Reading mutations in an antibody against a Flavobacterium membrane-binding protein

The target is a membrane-binding protein from Flavobacterium: MKKYIMIAAVLISSVVMAQNKQPKLEAVGDMVKVTYLHDNGQVQQQGYYKNGKLEGQWVSFDDKGNKVAVAEYNNGQKVGTWLHWNEAAISQVSYSNNRIASVRNIKKDNLVNVD

The starting antibody Fv, with heavy (HC) and light (LC) chains each numbered sequentially: VH: QVQLVQSGAEVKKPGSSVKVSCKASGGTLSGYRTSWVRQAPGQGLEWMGWIFPVAGNTNYAQKFQGRVIITADESSNTAYMELNSLKSEDTAVYYCAKELVGDPGDIFGLNGGPFDIWGQGTMVTVSS VL: DIVLTQTPLSLPVSLGDQASISCRSSQSLVDEFGFNGLHWYLQKPGQSPKLLIYKASNRFSGVPDRFSGSGSGTDFTLKISRVEAEDLGVYFCSQAYDEDSITFGAGTKLELK

Predicted complex (target, then binder):
Amino acid sequence: MKKYIMIAAVLISSVVMAQNKQPKLEAVGDMVKVTYLHDNGQVQQQGYYKNGKLEGQWVSFDDKGNKVAVAEYNNGQKVGTWLHWNEAAISQVSYSNNRIASVRNIKKDNLVNVD
Amino acid sequence: QVQLVQSGAEVKKPGSSVKVSCKASGGTLSGYRTSWVRQAPGQGLEWMGWIFPVAGNTNYAQKFQGRVIITADESSNTAYMELNSLKSEDTAVYYCAKELVGDPGDIFGLNGGPFDIWGQGTMVTVSS
Amino acid sequence: DIVLTQTPLSLPVSLGDQASISCRSSQSLVDEFGFNGLHWYLQKPGQSPKLLIYKASNRFSGVPDRFSGSGSGTDFTLKISRVEAEDLGVYFCSQAYDEDSITFGAGTKLELK
């Protein structure tokens, strides 16, 4: 609890003092939600830390707000299905505790429903 | 824009320690990795380690393991690098550098990113 | 540790020349998504290093388009299409593919003949 209170206080102080886009930190239950911003103020990346480790879903966006990546962590380990959007395709990599289980490239014309 | 301002030059005797500061302005250090990189006179660049305050972890280059301590004080928005048991070979300019976060093309922006902002450097001279 | 070998170590040029600098890695720097953890920096005399190219081929903000990066895996090239006076200095490649053991090439000094 003290760690989350200090992080929230630092976030509030940094936002008030800085004119550049700084990471926003927010306590959410037993996790810290982190939001990284592009120079234009739009969300660049967002996700969670738990006990100082990457946790849950992480999402990244280009500077126009389009989703460019989705990742999943458990206790700092890569897990689940990771997606990266490029102009022509979606790259899909599945992990089991940092190990690559499968790799697929899905052309956008042939897009398959993911999850 | 984040700026990194380092402490001034130091002259040290062999066997002593040095602690160099790196104060960030225009942004917080908490959300990104800060590395320390040194450059001996006329030589190349040598990475020493990083700190990532939001994750609460550090990592040190094997060469400096046991001699370097990297810390951060989030209340003053300052990172520190302490190098112990100084030798003449440690005479160098010491830089702090911020990892670029959230670059296009990264799945996650925190892995494999470059150093986009560098401090001005701190000369540390180790001589008897 | 991943060793980066730069060639040449010294590159004398005339202004307006095309310049090409090589960086070879002791192991592949490409990840499962096709990204290369290879970056290029310029250190001008008396200054801190400055980022030029990241992830092998992406120009950093404000870097002139006469700079280009190419390559994948183990072999990487930085090219300057027309060298200007402000381009003189030492060029370093760096890998952060292994973020627990970041390394640099020895540098290439771009200097006037």

Every structure here is computed, and every binding outcome comes from scoring a modelled interface, not from measurement.

Trial 1 combines HC Thr28 to Val, Phe108 to Tyr and Gly109 to Val. Thr28 rests on target Pro23, while Phe108 and Gly109 only graze target Tyr73 and Gln45, respectively. How does the combination fare?

Prediction: It binds far more weakly in the model, which finds no reliable pose. No single mutation can be blamed, and the start remains the working design.

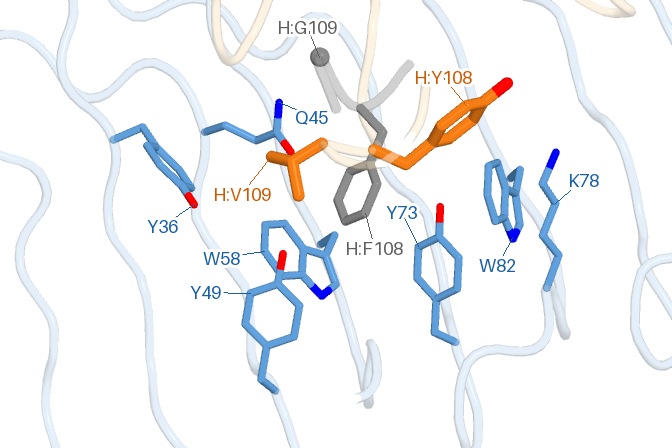
HC Phe108 to Tyr and Gly109 to Val near target Gln45, Trp58 and Tyr73, with old side chains gray, new ones orange and target residues blue. In every panel, a dashed line is a polar contact in that particular model; only those that persist from model to model count as bonds in the text.

Trial 2 makes HC Val54 to Met, Glu99 to Thr and Asn111 to Trp. Val54 lies against target Tyr49, Glu99 has no stable contact, and Asn111 brushes target Tyr73. What follows?

Prediction: The variant is far inferior by the score, with no dependable placement on the target. Added bulk or the lost charge could be responsible, but their effects cannot be separated.

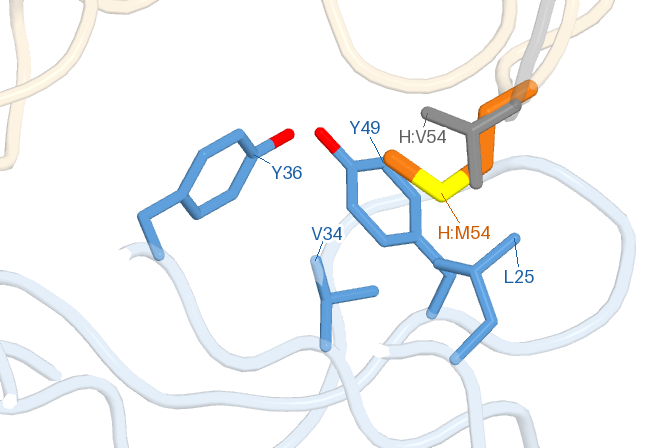
HC Val54 to Met with target Leu25, Val34, Tyr36 and Tyr49.

Trial 3 makes HC Phe52 to Lys, Gly102 to Thr and Ile107 to Phe. Phe52 meets target Tyr49, the Gly102 backbone hydrogen-bonds to target Gln44, and Ile107 nestles against target Ala69 and Trp82. What happens when all three change?

Prediction: Much weaker binding is expected, and the pose becomes uncertain. Each mutation alters a contact residue, so any might contribute.

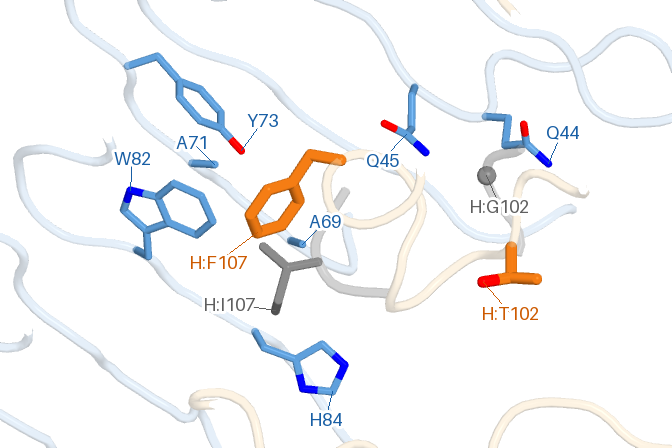
HC Ile107 to Phe and Gly102 to Thr, overlaid on the earlier pose, near target Gln44, Ala69 and Trp82.

Trial 4 is HC Gly31 to Val, in the first heavy-chain binding loop, CDR-H1. The glycine backbone hydrogen-bonds to target Tyr36. What does valine do here?

Prediction: The design is predicted to bind far more weakly, without a trustworthy pose. A branched side chain may be too bulky where the backbone comes so close to the target.

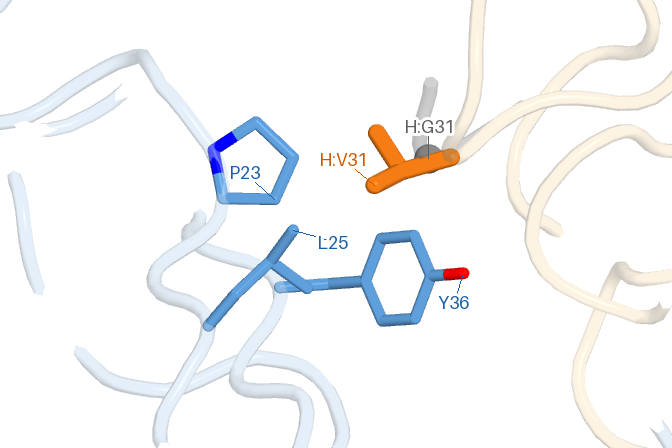
HC Gly31 to Val with target Pro23, Leu25 and Tyr36.

Trial 5 tests HC Phe108 to Tyr alone. This CDR-H3 ring makes only glancing contact with target Tyr73. What difference does a hydroxyl make?

Prediction: The score is far inferior, and no convincing complex forms. The light original contact does not explain this, though the hydroxyl may be hard to accommodate. This mutation alone could account for the outcome of trial 1.

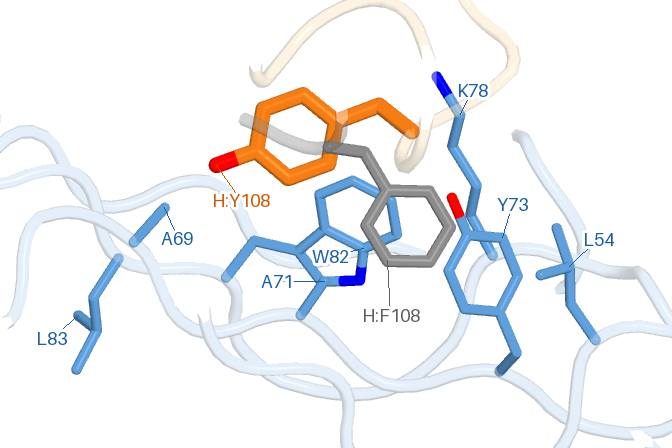
HC Phe108 to Tyr, overlaid on the earlier pose, near target Ala71, Tyr73 and Trp82.

Trial 6 is HC Val54 to Phe, in CDR-H2, where valine leans on target Tyr49. How does an aromatic ring compare?

Prediction: This variant is predicted to bind far more tightly and becomes the working design. The pose shifts, and Phe54 lies against target Leu25, Glu26, Ala27 and Val32. The ring probably covers nonpolar surface that valine cannot reach. HC Arg33 and Trp50 gain contact with target Gly52, while LC Glu32 loses its hydrogen bond to target Tyr95 and LC Phe33 leaves target His84 and Ser91.

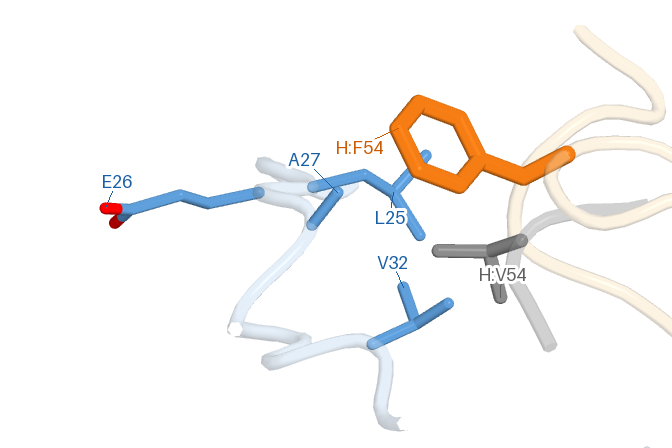
HC Val54 to Phe, with the old binder overlaid on the new pose, beside target Leu25, Glu26, Ala27 and Val32.

Trial 7 is HC Ser30 to Trp. This CDR-H1 serine just reaches target Leu25. What comes of a large ring here?

Prediction: Modelled binding is much weaker, and no pose is well supported. Tryptophan may crowd the patch around target Leu25, which HC Phe54 already occupies.

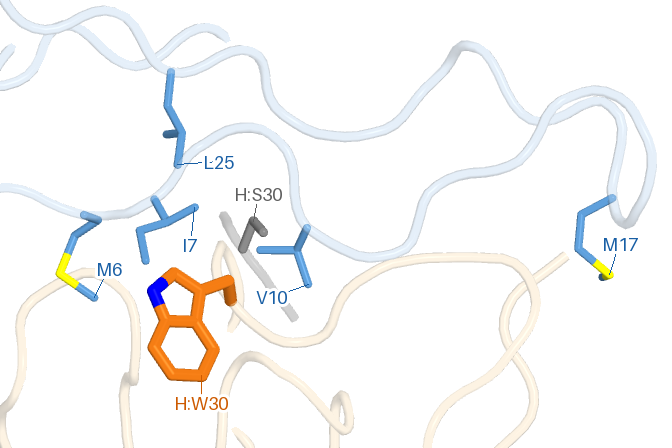
HC Ser30 to Trp with target Met6, Ile7, Val10, Met17 and Leu25.

Trial 8 is HC Arg33 to Ile. The arginine hydrogen-bonds to the backbone of Gly52, in a target loop. What is the effect of a nonpolar replacement?

Prediction: It is far inferior by the score, with no credible pose. Isoleucine's side chain cannot make that bond, a plausible cause, although arginine may also support the antibody's own loops.

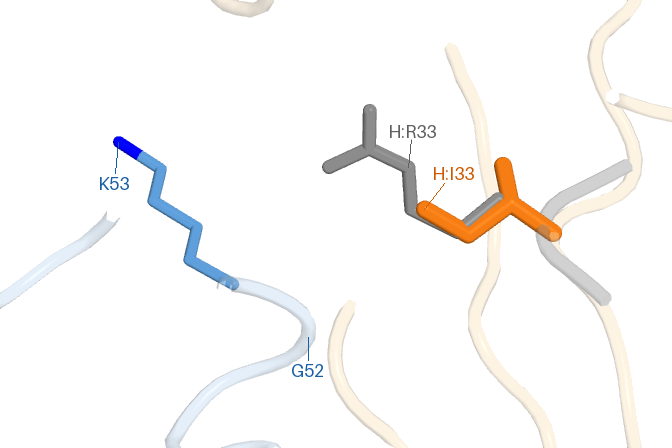
HC Arg33 to Ile, overlaid on the earlier pose, beside target Gly52 and Lys53.

Trial 9 is HC Asn111 to Glu. This CDR-H3 asparagine skims target Leu54, Tyr73, Gly76 and Lys78. How does a negative charge register?

Prediction: Expected binding is about the same, and Asn111 stays. Glu111 lies against target Lys78 and forms a salt bridge with it. The cost of pulling both charges from water may cancel their attraction.

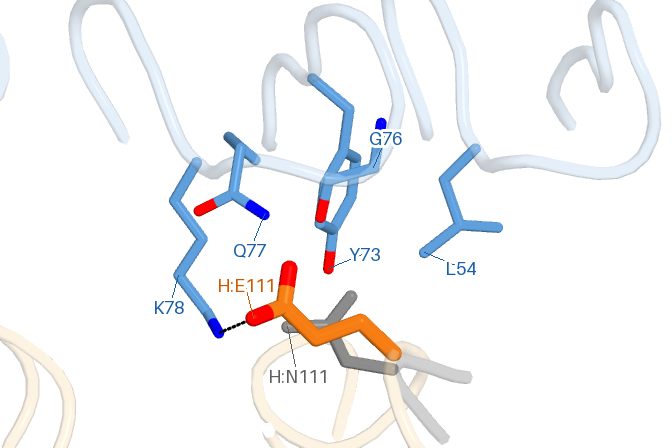
HC Asn111 to Glu with target Leu54, Tyr73, Gly76 and Lys78.

Trial 10 combines HC Phe52 to Leu, Asn57 to Thr and Leu110 to Gln. Phe52 contacts target Val32, Tyr49 and Gly52. Asn57 sits against target Asn51 and Gly52, hydrogen-bonding to the latter's backbone, and Leu110 contacts target Gln45, Leu54 and Trp58. Where does this set lead?

Prediction: The design is superior by the score, and all three mutations are carried forward. In a shifted pose, Leu52 keeps target Tyr49, Thr57 grazes target Gly52, and Gln110 hydrogen-bonds to target Lys78. HC Phe54 adds target Val34 and Tyr49, while HC Arg33 and Trp50 let go of target Gly52. Better seating of Phe54 may explain the gain, but no mutation can take individual credit.

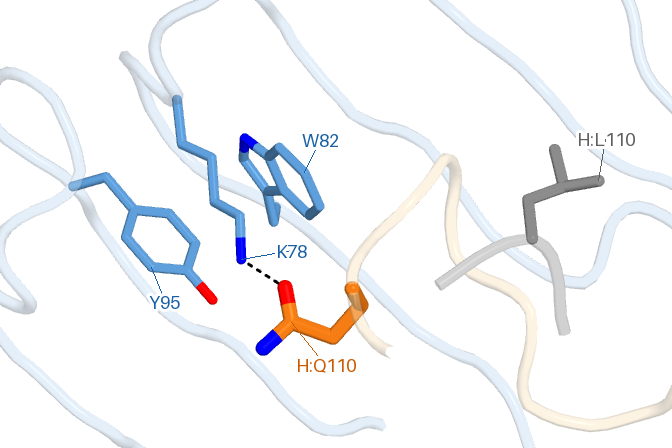
HC Leu110 to Gln, with the old binder overlaid on the new pose, near target Lys78, Trp82 and Tyr95.

Trial 11 is HC Phe54 to Val, restoring the original residue. The ring now covers target Leu25, Val32, Val34 and Tyr49. How does valine perform in this setting?

Prediction: It is predicted to bind more weakly, so Phe54 stays. Valine retains target Val32 and Tyr49 but misses Leu25 and Val34, supporting the idea that the ring's reach matters.

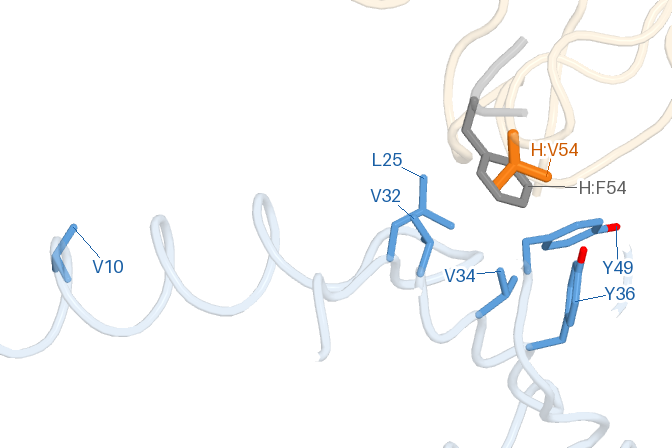
HC Phe54 to Val with target Leu25, Val32, Val34 and Tyr49.

Trial 12 is LC Phe33 to Leu, in CDR-L1. In the current pose, the ring spans target Trp82, His84, Ser91 and Val93. What changes with an aliphatic side chain?

Prediction: Computed binding weakens greatly. Leucine keeps target Trp82 and His84 but loses Ser91 and Val93. A new backbone hydrogen bond to target His84 and a salt bridge from LC Glu32 to target Lys78 do not compensate. A broad, flat ring seems to suit these strands better.

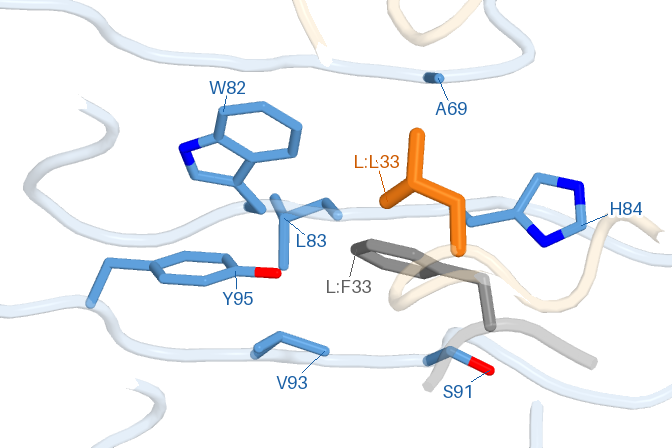
LC Phe33 to Leu with target Trp82, His84, Ser91 and Val93.

Trial 13 is HC Tyr32 to Ala. The CDR-H1 tyrosine rests against target Pro23. What does trimming it do?

Prediction: The result is far inferior by the score. Alanine makes no lasting contact, although HC Thr28 and Gly109 pick up contacts elsewhere. Aromatic rings stack well on proline, and that loss is a likely cause.

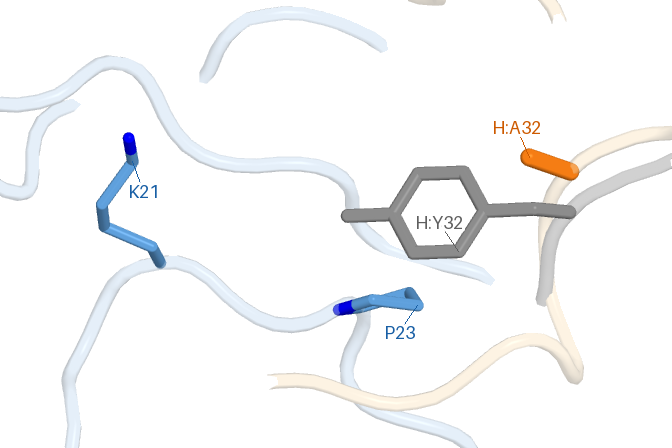
HC Tyr32 to Ala with target Lys21 and Pro23.

Trial 14 makes HC Gly27 to Ala, Val101 to Ile and Phe108 to Ile. Gly27 brushes target Gln22, and Val101 meets target Tyr36. Phe108 now sits among target Gln45, Trp58, Val59, Ser60 and Ala71, its backbone hydrogen-bonded to target Tyr73. How do these substitutions add up?

Prediction: The variant is expected to bind more weakly. Ala27 and Ile101 keep their predecessors' partners. Ile108 gains target Tyr36 and a backbone bond to target Gln45, but loses target Val59, Ser60 and Ala71. That lost packing is a reasonable suspect, though the trial does not isolate it.

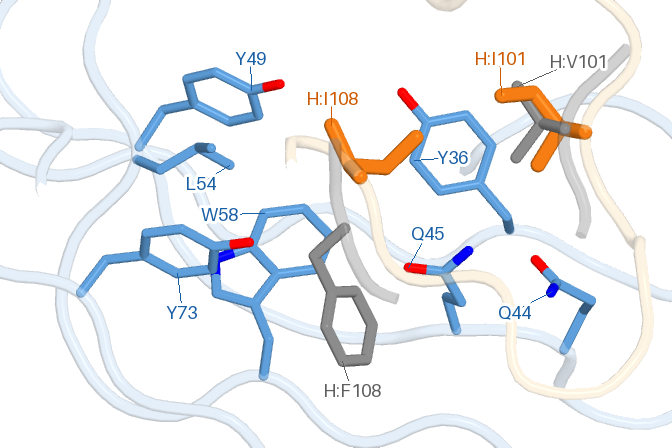
HC Phe108 to Ile and Val101 to Ile with target Tyr36, Gln45, Trp58 and Tyr73.

Trial 15 is HC Gly31 to Ala. The glycine still hydrogen-bonds through its backbone to target Tyr36. What does a methyl group do here?

Prediction: This variant is predicted to bind more tightly and becomes the working design. Alanine preserves the bond and adds packing against target Pro23 and Tyr36. HC Val101 also reaches target Gln45, while HC Ala55 leaves target Gly52. The space seems to fit a methyl but not valine's branches, although valine was tried in an earlier design.

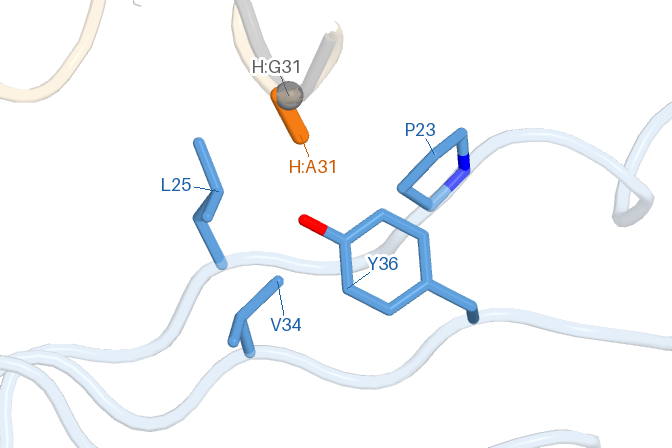
HC Gly31 to Ala with target Pro23, Leu25, Val34 and Tyr36.

Trial 16 is LC Glu32 to Asp. This CDR-L1 glutamate lies along target Val93, Tyr95 and Ile100, and hydrogen-bonds to Tyr95. How does a shorter acid compare?

Prediction: The two are about level by the score, and Glu32 stays. Aspartate loses target Val93 but keeps the hydrogen bond and the remaining packing, which probably suffices.

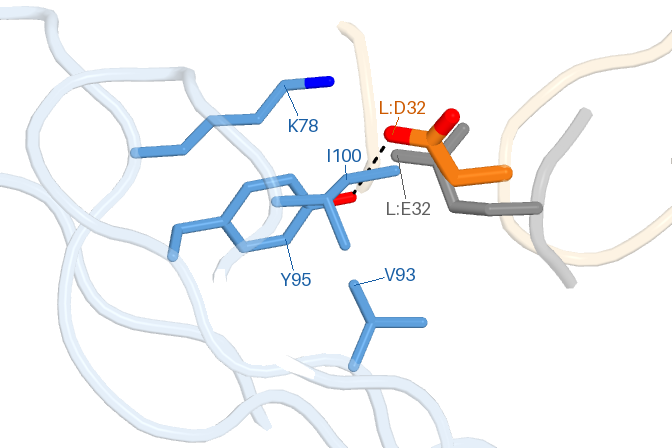
LC Glu32 to Asp with target Lys78, Val93, Tyr95 and Ile100.

Trial 17 is LC Val30 to Glu, at a CDR-L1 position with no persistent target contact. What does a charge do there?

Prediction: Modelled binding is essentially unchanged, and Val30 stays. Glutamate makes no steady contact either, which likely explains the indifference.

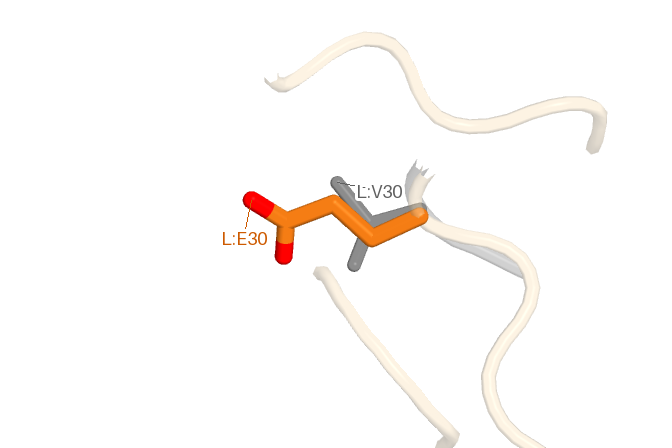
LC Val30 to Glu, with no target residue close enough to be drawn.

The best design overall comes from trial 15 and carries HC Gly31 to Ala, Phe52 to Leu, Val54 to Phe, Asn57 to Thr and Leu110 to Gln. It is predicted to bind far more tightly than the start, with a confidently modelled interface.

Its sequence is: VH: QVQLVQSGAEVKKPGSSVKVSCKASGGTLSAYRTSWVRQAPGQGLEWMGWILPFAGTTNYAQKFQGRVIITADESSNTAYMELNSLKSEDTAVYYCAKELVGDPGDIFGQNGGPFDIWGQGTMVTVSS VL: DIVLTQTPLSLPVSLGDQASISCRSSQSLVDEFGFNGLHWYLQKPGQSPKLLIYKASNRFSGVPDRFSGSGSGTDFTLKISRVEAEDLGVYFCSQAYDEDSITFGAGTKLELK

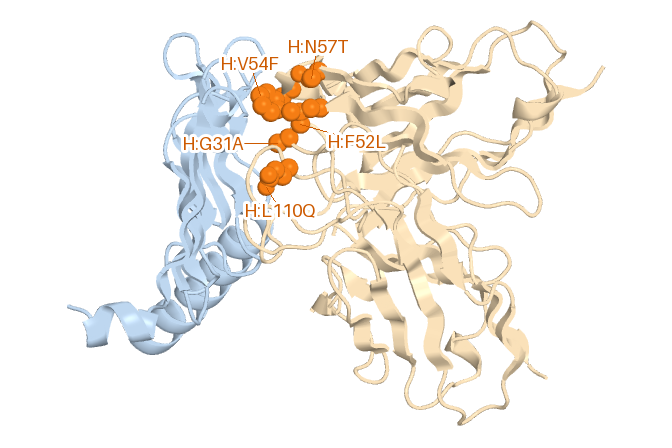
The whole final complex, with the target pale blue, the binder pale orange and side chains that differ from the start as orange spheres.

For this target, the predictions favor aromatic rings spread across its strands. HC Phe54 covers target Leu25, Val32 and Tyr49, HC Phe108 sits by target Trp58, Ala71 and Tyr73, and LC Phe33 spans target Trp82, His84, Ser91 and Val93. Around target Pro23 and Tyr36, they favor tyrosine at HC 32 and a small alanine at HC 31, with its backbone hydrogen bond intact. Either acid serves at LC 32 beside target Tyr95. HC Leu52, Thr57 and Gln110 are supported only as a set.

The predictions argue against shrinking the rings at HC 32, HC 54 and LC 33, adding a hydroxyl to HC Phe108, replacing HC Arg33 with isoleucine, and crowding CDR-H1 with tryptophan at 30 or valine at 31. New charges at HC 111 and LC 30 bring no computed gain, even when a salt bridge forms.